# A nanobody against a DUF3006 domain-containing protein

The starting design is a 122-residue nanobody that lies along a helix of its target, a DUF3006 domain-containing protein from Gemmatimonadota, and reaches onto the neighbouring strands. All structures and binding effects here are computed, and none is measured.

Target: MNRTWTVDSIEEGIASVQDEEGRMTHVPAWLLPDGTREGDVVAVDRKESRGSVTLRLRIDRAATRAALDSSRQQLARLKGGDGGGDIEL

Starting nanobody: QVQLQESGGGLVQAGGSLRLSCAASGTISNLNFYGWYRQAPGKEREFVATIDWTGLANYADSVKGRFTISRDNAKNTVYLQMNSLKPEDTAVYYCAVIPLLSLLSRGSSAYWGQGTQVTVSS

Numbering runs sequentially along each chain, without an antibody scheme. Nanobody residues F33, T50, I98 and L103 gather around L75 of the target helix. CDR1 meets the target's acidic D8 and E38, while framework residues Y37 and W112 cover target L78, just beyond the helix. Each variant mutates the current lead, the best design so far, and is compared with it.

## CDR1 and CDR3 at the target's strands

The first variant carries L31Y, L56G and S108P. L31 rests against target D8, E38 and G39, L56 grazes target R72, and S108 makes a backbone hydrogen bond with target I87. Modelled against the target, the variant shows a loss in affinity. It has no reliable placement, so its contacts are unknown. Tyrosine may crowd the site, and proline has no backbone NH to donate. The starting design remains the lead.

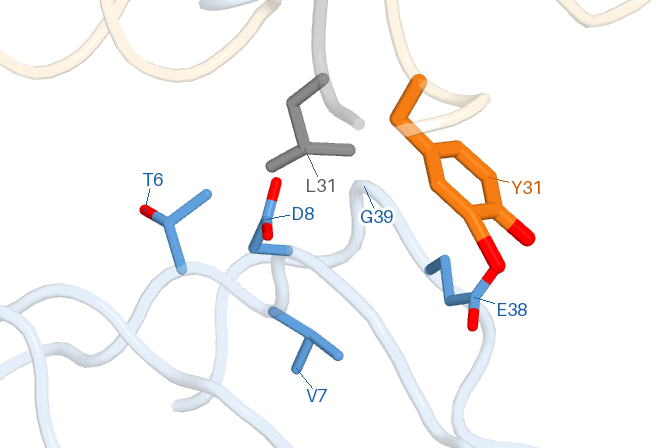
L31Y beside target D8, E38 and G39, with the old side chain gray, the new one orange and target residues blue. Throughout, dashed lines are the polar contacts of just the one model drawn; the text follows the consensus of the predictions, so the two can differ.

Next come L31T and L101A, replacing the leucine near target D8 and another that leans on target Q18. Introduce both and the prediction is a large improvement in binding. T31 hydrogen-bonds to the side chain and backbone of D8, and the backbone of A101 bonds to Q18. Nanobody N30 also gains hydrogen bonds to target E11 and E38. A small hydroxyl-bearing residue probably suits this acidic patch better than leucine, although the two mutations share the credit. Both are carried forward.

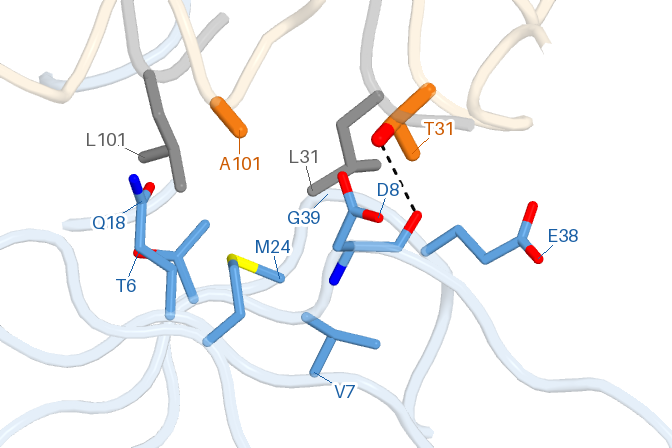
L31T and L101A with target D8, Q18 and E38.

T31K, A101S and S105Q alter those same contacts with target D8 and Q18, along with a serine that just reaches Q18. Should they be adopted, the target is expected to be held far more weakly. No dependable complex emerges. Lysine complements the acidic patch in charge, but may be too long to reproduce threonine's close hydrogen bonds.

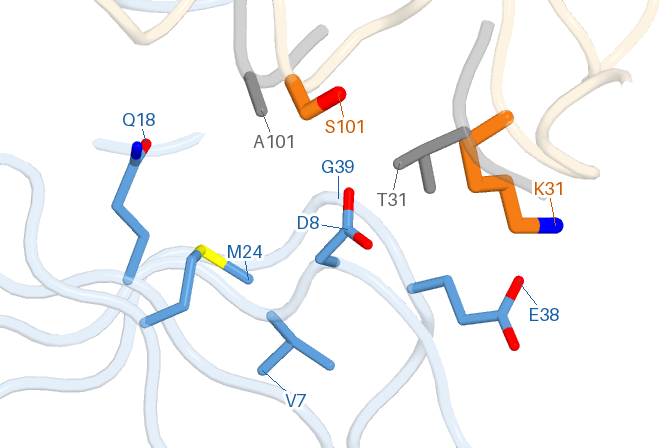
T31K and A101S with target D8, Q18 and E38.

## The helix and the loop beyond it

N58Y and S108F enlarge residues that only brush the target, N58 at R72 and S108, in this lead, at D86 and I87. With these mutations, predicted affinity decreases. Y58 contacts and hydrogen-bonds to R72, and F108 rests on I87, while nanobody L103 loses a backbone hydrogen bond to target Q74. The added contacts do not explain the decline, and the pair is dropped.

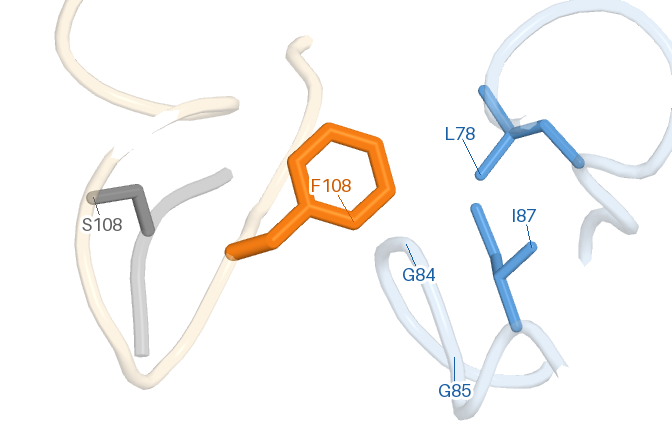
S108F near target L78, G85 and I87.

The next variant combines T31V, F33I, L104F and A110P. T31 bonds to target D8, F33 lies on target S71 and L75, L104 now touches target T6, and A110 pairs its backbone with target G85. It seems from the model that this variant binds far less strongly than the current lead, and its position is uncertain. Valine keeps threonine's shape without the hydroxyl, and isoleucine lacks the broad face of phenylalanine. Either could matter, as could the other mutations.

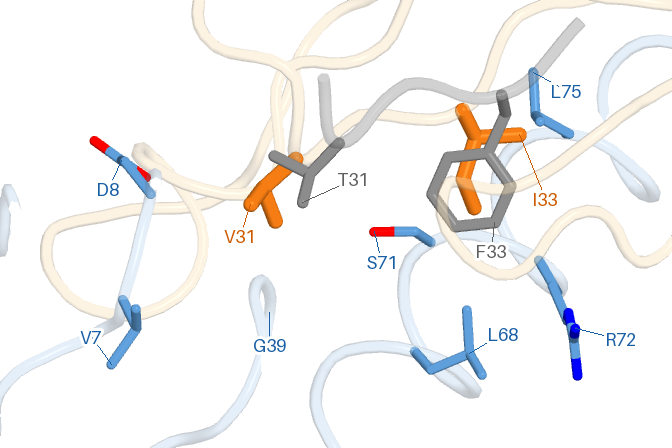
T31V and F33I with target D8, S71 and L75.

L104R, S105H, S109G and A110L rework CDR3. L104 touches target T6, S105 skims target Q18, S109 skims target G85 to I87, and A110 has its backbone bond to G85. Modelled against the target, this set gives a gain in affinity. H105 lies against target Q18, E21 and G22 and bonds to the G22 backbone, while L110 meets target L78. R104 makes only glancing contact, and G109 nothing steady. In CDR2, D52 gains a salt bridge to target R72, which L56 now also contacts. Better coverage on both sides of the helix plausibly helps, and all four mutations enter the lead.

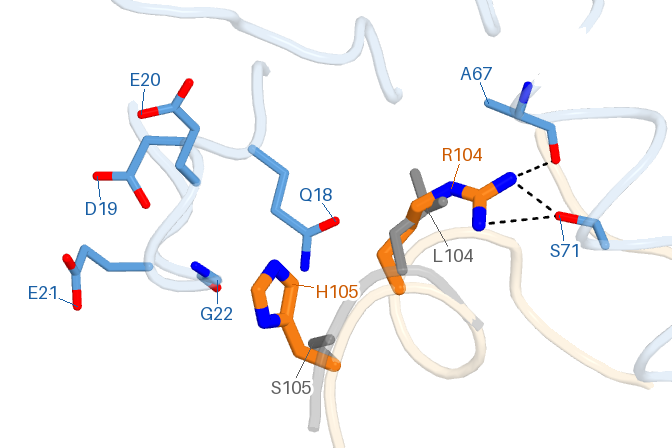
S105H and L104R with target Q18, E21, G22 and A67.

## The centre of the interface and its CDR1 edge

Now consider S29G, F33L, L100I and L103W. S29 hydrogen-bonds to target D8, F33 covers target S71 and L75, L100 grazes target T6, G39 and S71, and L103 fits among target S71, Q74, L75 and L89. Make these mutations and a steep decline in binding is predicted. The model cannot place the nanobody with confidence. Tryptophan may be too bulky for the leucine's niche, and glycine gives up the serine hydroxyl.

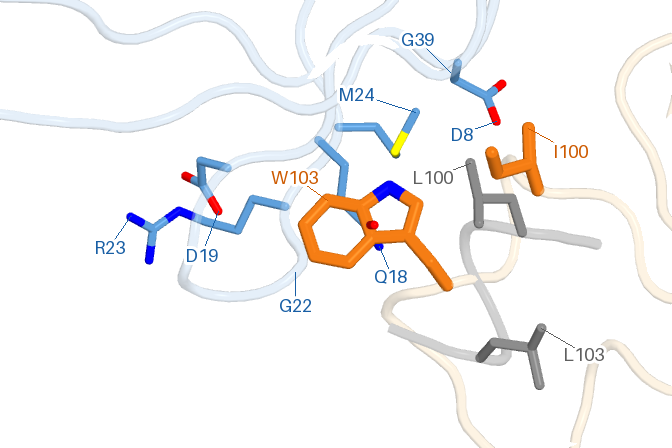
L103W and L100I, with the variant laid onto the lead's pose, near target D8, Q18 and G39.

W53Y, R104H and G107L follow. W53 now bonds to the backbone of target E38 and lies across E38, G39 and L68. R104 brushes target Q18 and A67, and G107 has no lasting partner. Should these be adopted, the modelled hold on the target becomes much weaker. H104 bonds to target T6 and L107 reaches target L89, but Y53 loses E38. In CDR1, S29 and N30 lose their bonds to target D8 and E11. Gains in CDR3 apparently cannot offset a loosened acidic edge.

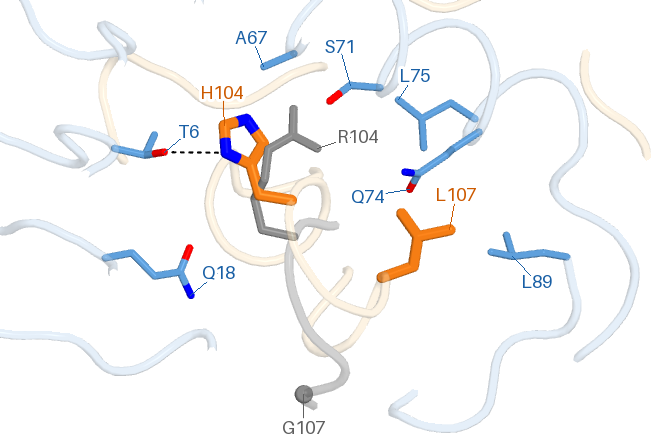
R104H and G107L with target T6, Q18 and L89.

Another variant brings N30H, T31H, L103Q and R104N. N30 and T31 bond to target E11, E38 and D8, L103 sits against the helix at L75, and R104 is at the margin. In this event, computed affinity falls sharply, and no trustworthy arrangement is found. Histidines may not fit where shorter polar residues do, and glutamine brings an amide to a largely hydrophobic site.

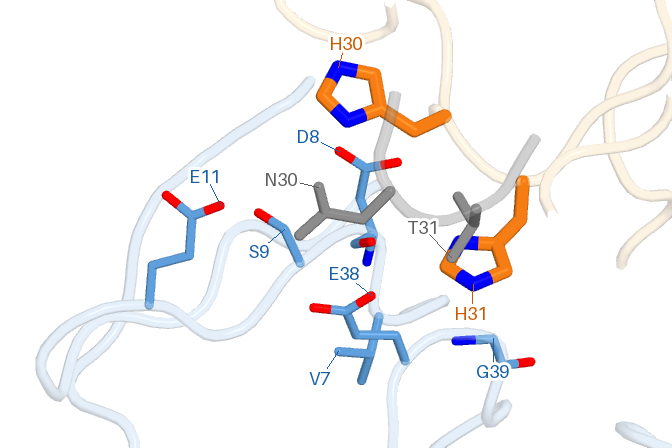
T31H and N30H with target D8, E11 and E38.

T31V and F33I return, this time with L56R and L110P. The original residues contact target D8, L75, R72 and L78, respectively. This variant appears in the prediction to bind far less strongly than the current lead. Again the pose is unresolved. Both variants containing V31 and I33 also put proline at 110, so lost side-chain contacts cannot be separated from a constrained CDR3 backbone.

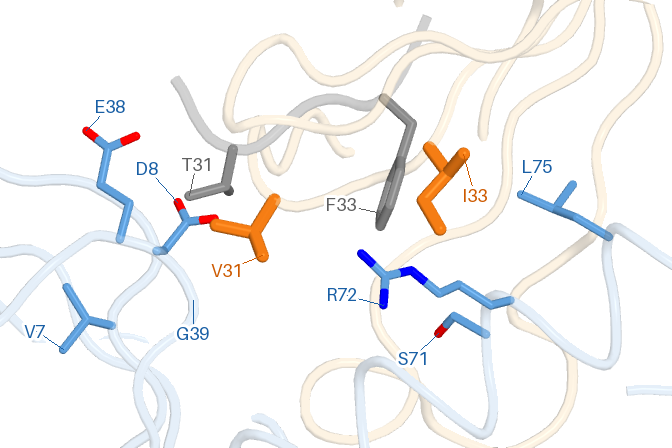
T31V and F33I with target D8, E38, S71 and L75.

L103E and H105D place carboxylates where leucine covers target L75 and its neighbours and histidine meets target Q18, E21 and G22. Modelled against the target, the pair brings a large loss in affinity. The nanobody shifts, leaving E103 against Q18 and close to the like charge of target D8. D105 finds no steady partner, and N30 loses its bonds to target E11 and E38. Negative charge probably suits neither the hydrophobic helix face nor the acidic surface beside it.

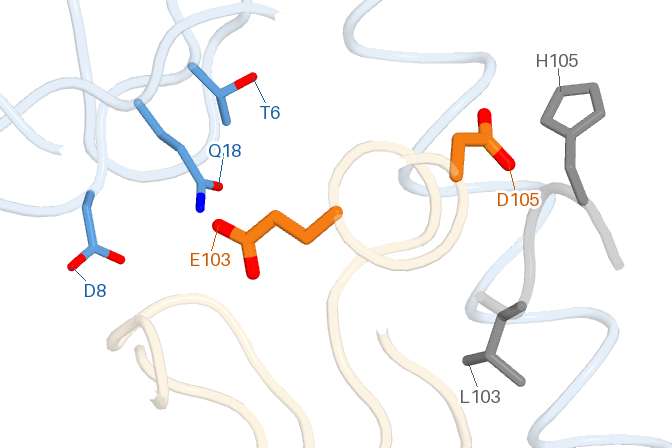
L103E and H105D near target T6, D8 and Q18, with the old binder laid onto the new pose.

The next set is T50S, L56D, I98K and L103A. T50, I98 and L103 all contact target L75, and L56 lies on target R72. Introduce these and what the model gives is a marked decline in binding. The pose moves, S50 and D56 keep only faint contact, and A103 meets target A67. K98 lies along the helix and bonds to target Q74, but CDR1 loses bonds from S29 and N30. Thinning the hydrophobic cover around L75 likely lets the nanobody slide.

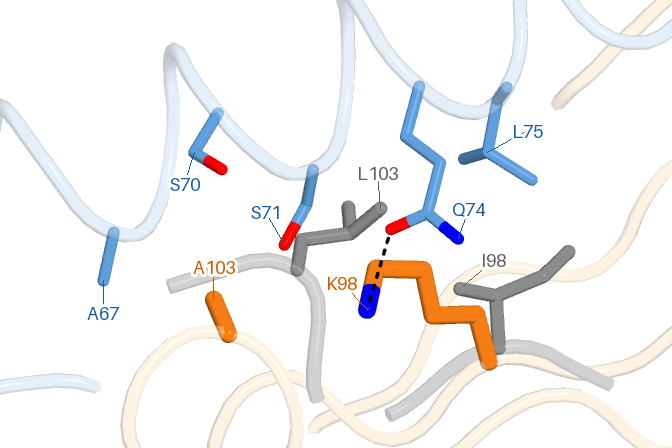
L103A and I98K along target A67, S71, Q74 and L75, with the old binder laid onto the new pose.

S29M, T31P and A101E replace the serine and threonine that bond to target D8 and the alanine whose backbone bonds to target Q18. Should they be adopted, the target is predicted to be held much more weakly. No credible docking results. Neither methionine nor proline offers a hydroxyl, and glutamate adds charge near an already acidic surface.

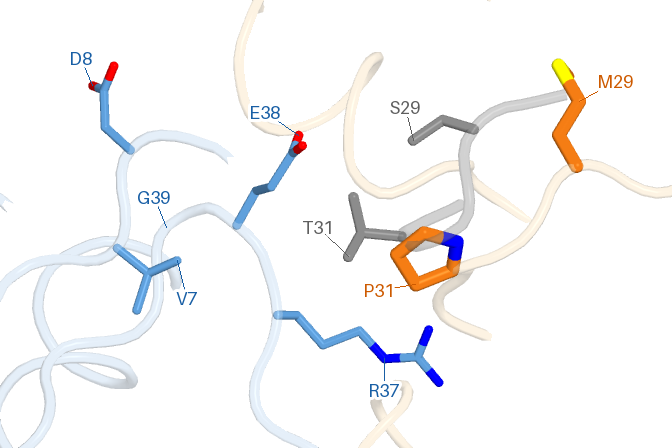
T31P and S29M with target D8, E38 and G39.

## Where the helix meets the strands

L56R, L100Y and L110F change three leucines. L56 rests on target R72, L100 only skims target T6, G39 and S71, and L110 contacts target L78. With these mutations, affinity is expected to increase. Y100 fits against G39, L68 and S71 and hydrogen-bonds to the L68 backbone. F110 keeps the L78 contact, and nanobody W112 gains target L89. Tyrosine filling a loosely occupied space is the likeliest reason, though it is not tested alone. R56 sits near the like charges of target R65 and R72, so it may simply be tolerated. All three pass into the lead.

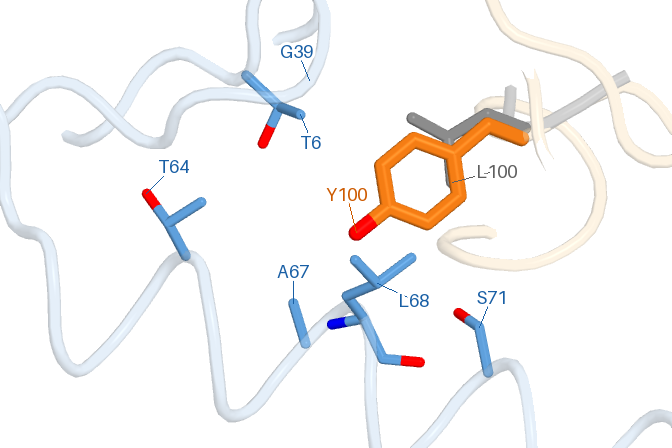
L100Y with target G39, L68 and S71.

W53Y, Y100F, R104M and F110Y come next. W53 and Y100 bond to the backbones of target E38 and L68, R104 now bonds to target T6, and F110 covers target L78. The computed result suggests far weaker binding than the current lead's. F100 and M104 keep nonpolar contacts but lose those hydrogen bonds, and Y110 adds target I87. Y53 bonds to the backbone of target G39 in place of E38. As in the earlier W53Y variant, N30 loses target E11, hinting that tryptophan helps keep CDR1 seated.

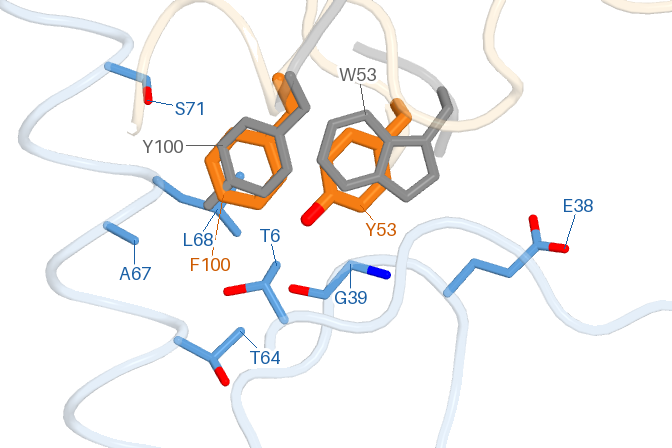
Y100F and W53Y with target E38, G39, L68 and S71.

W53T and I98L replace the tryptophan spanning target E38, G39 and L68 and the isoleucine on target L75. Modelled against the target, this variant shows a large loss in affinity. L98 still contacts L75, whereas T53 hardly reaches L68. A new salt bridge from nanobody R56 to target D69 does not compensate. Removing the indole ring is the more probable cause.

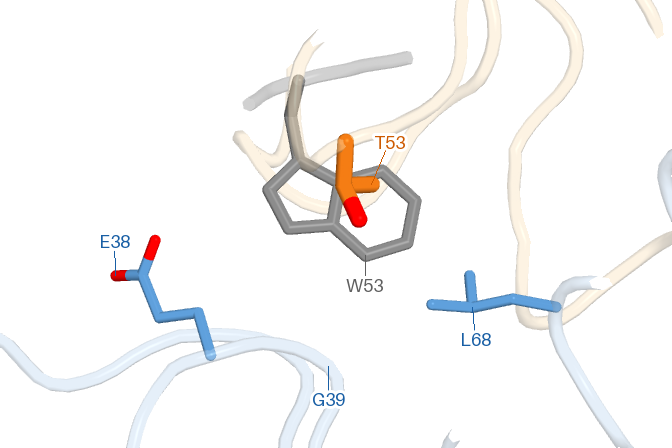
W53T with target E38, G39 and L68.

F33L, A101K, L103Y and F110Y alter the F33 and L103 contacts with target S71 and L75, the A101 site at target Q18, and the F110 contact with target L78. Introduce them and predicted binding declines severely. The model settles on no clear orientation. Shrinking one residue at L75 while enlarging another may spoil the fit, and lysine may crowd Q18.

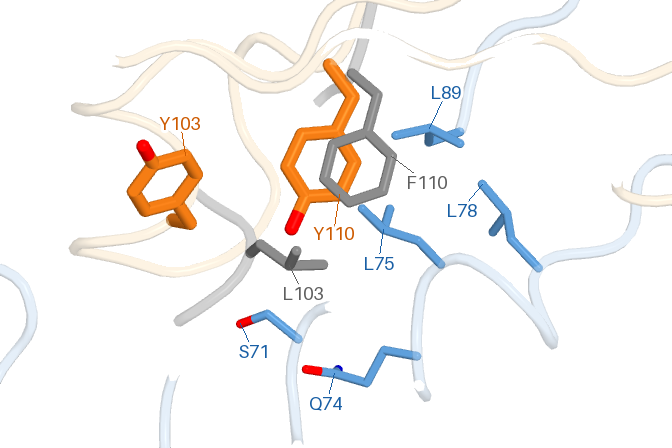
F110Y and L103Y near target Q74, L75 and L78, with the variant laid onto the lead's pose.

## The whole interface

The best design overall carries L31T, L56R, L100Y, L101A, L104R, S105H, S109G and A110F. Its modelled interface is confident, and its predicted binding is far better than the starting design's.

Final nanobody: QVQLQESGGGLVQAGGSLRLSCAASGTISNTNFYGWYRQAPGKEREFVATIDWTGRANYADSVKGRFTISRDNAKNTVYLQMNSLKPEDTAVYYCAVIPYASLRHRGSGFYWGQGTQVTVSS

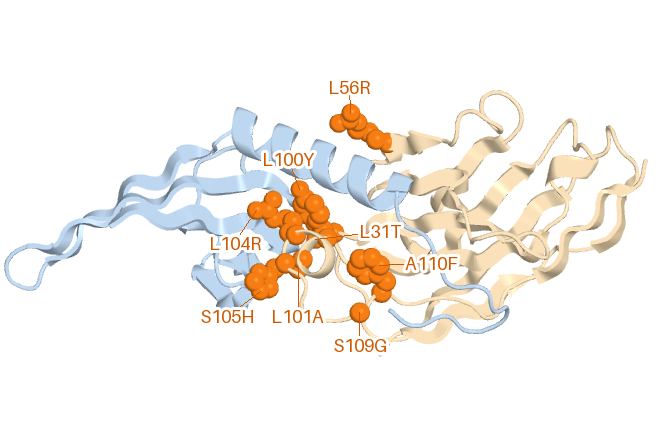
The final complex, with the target pale blue, the nanobody pale orange and side chains that differ from the start as orange spheres.

Because every variant combines mutations, preferences at single positions remain inferences. The predictions favor hydrophobic cover for target L75, supplied by nanobody F33, T50, I98 and L103, and for target L78, supplied by Y37, W112 and leucine or phenylalanine at 110. At the target's acidic D8, E11 and E38, they favor the short hydrogen-bonding side chains of S29, N30 and T31. Between these regions, W53 and Y100 offer large rings that both cover target G39 and L68 and bond to the target backbone. Near target Q18 and E21, they favor a small alanine at 101 and histidine at 105.

The predictions argue against bulky or nonpolar replacements for T31, a smaller residue at 33 or 53, and acidic residues at 101, 103 or 105. Leucine is best kept at 103, since every variant that changes it fares far worse. Extra contacts at the rim appear to be worth little if they disturb the cover on target L75 or the CDR1 hydrogen bonds.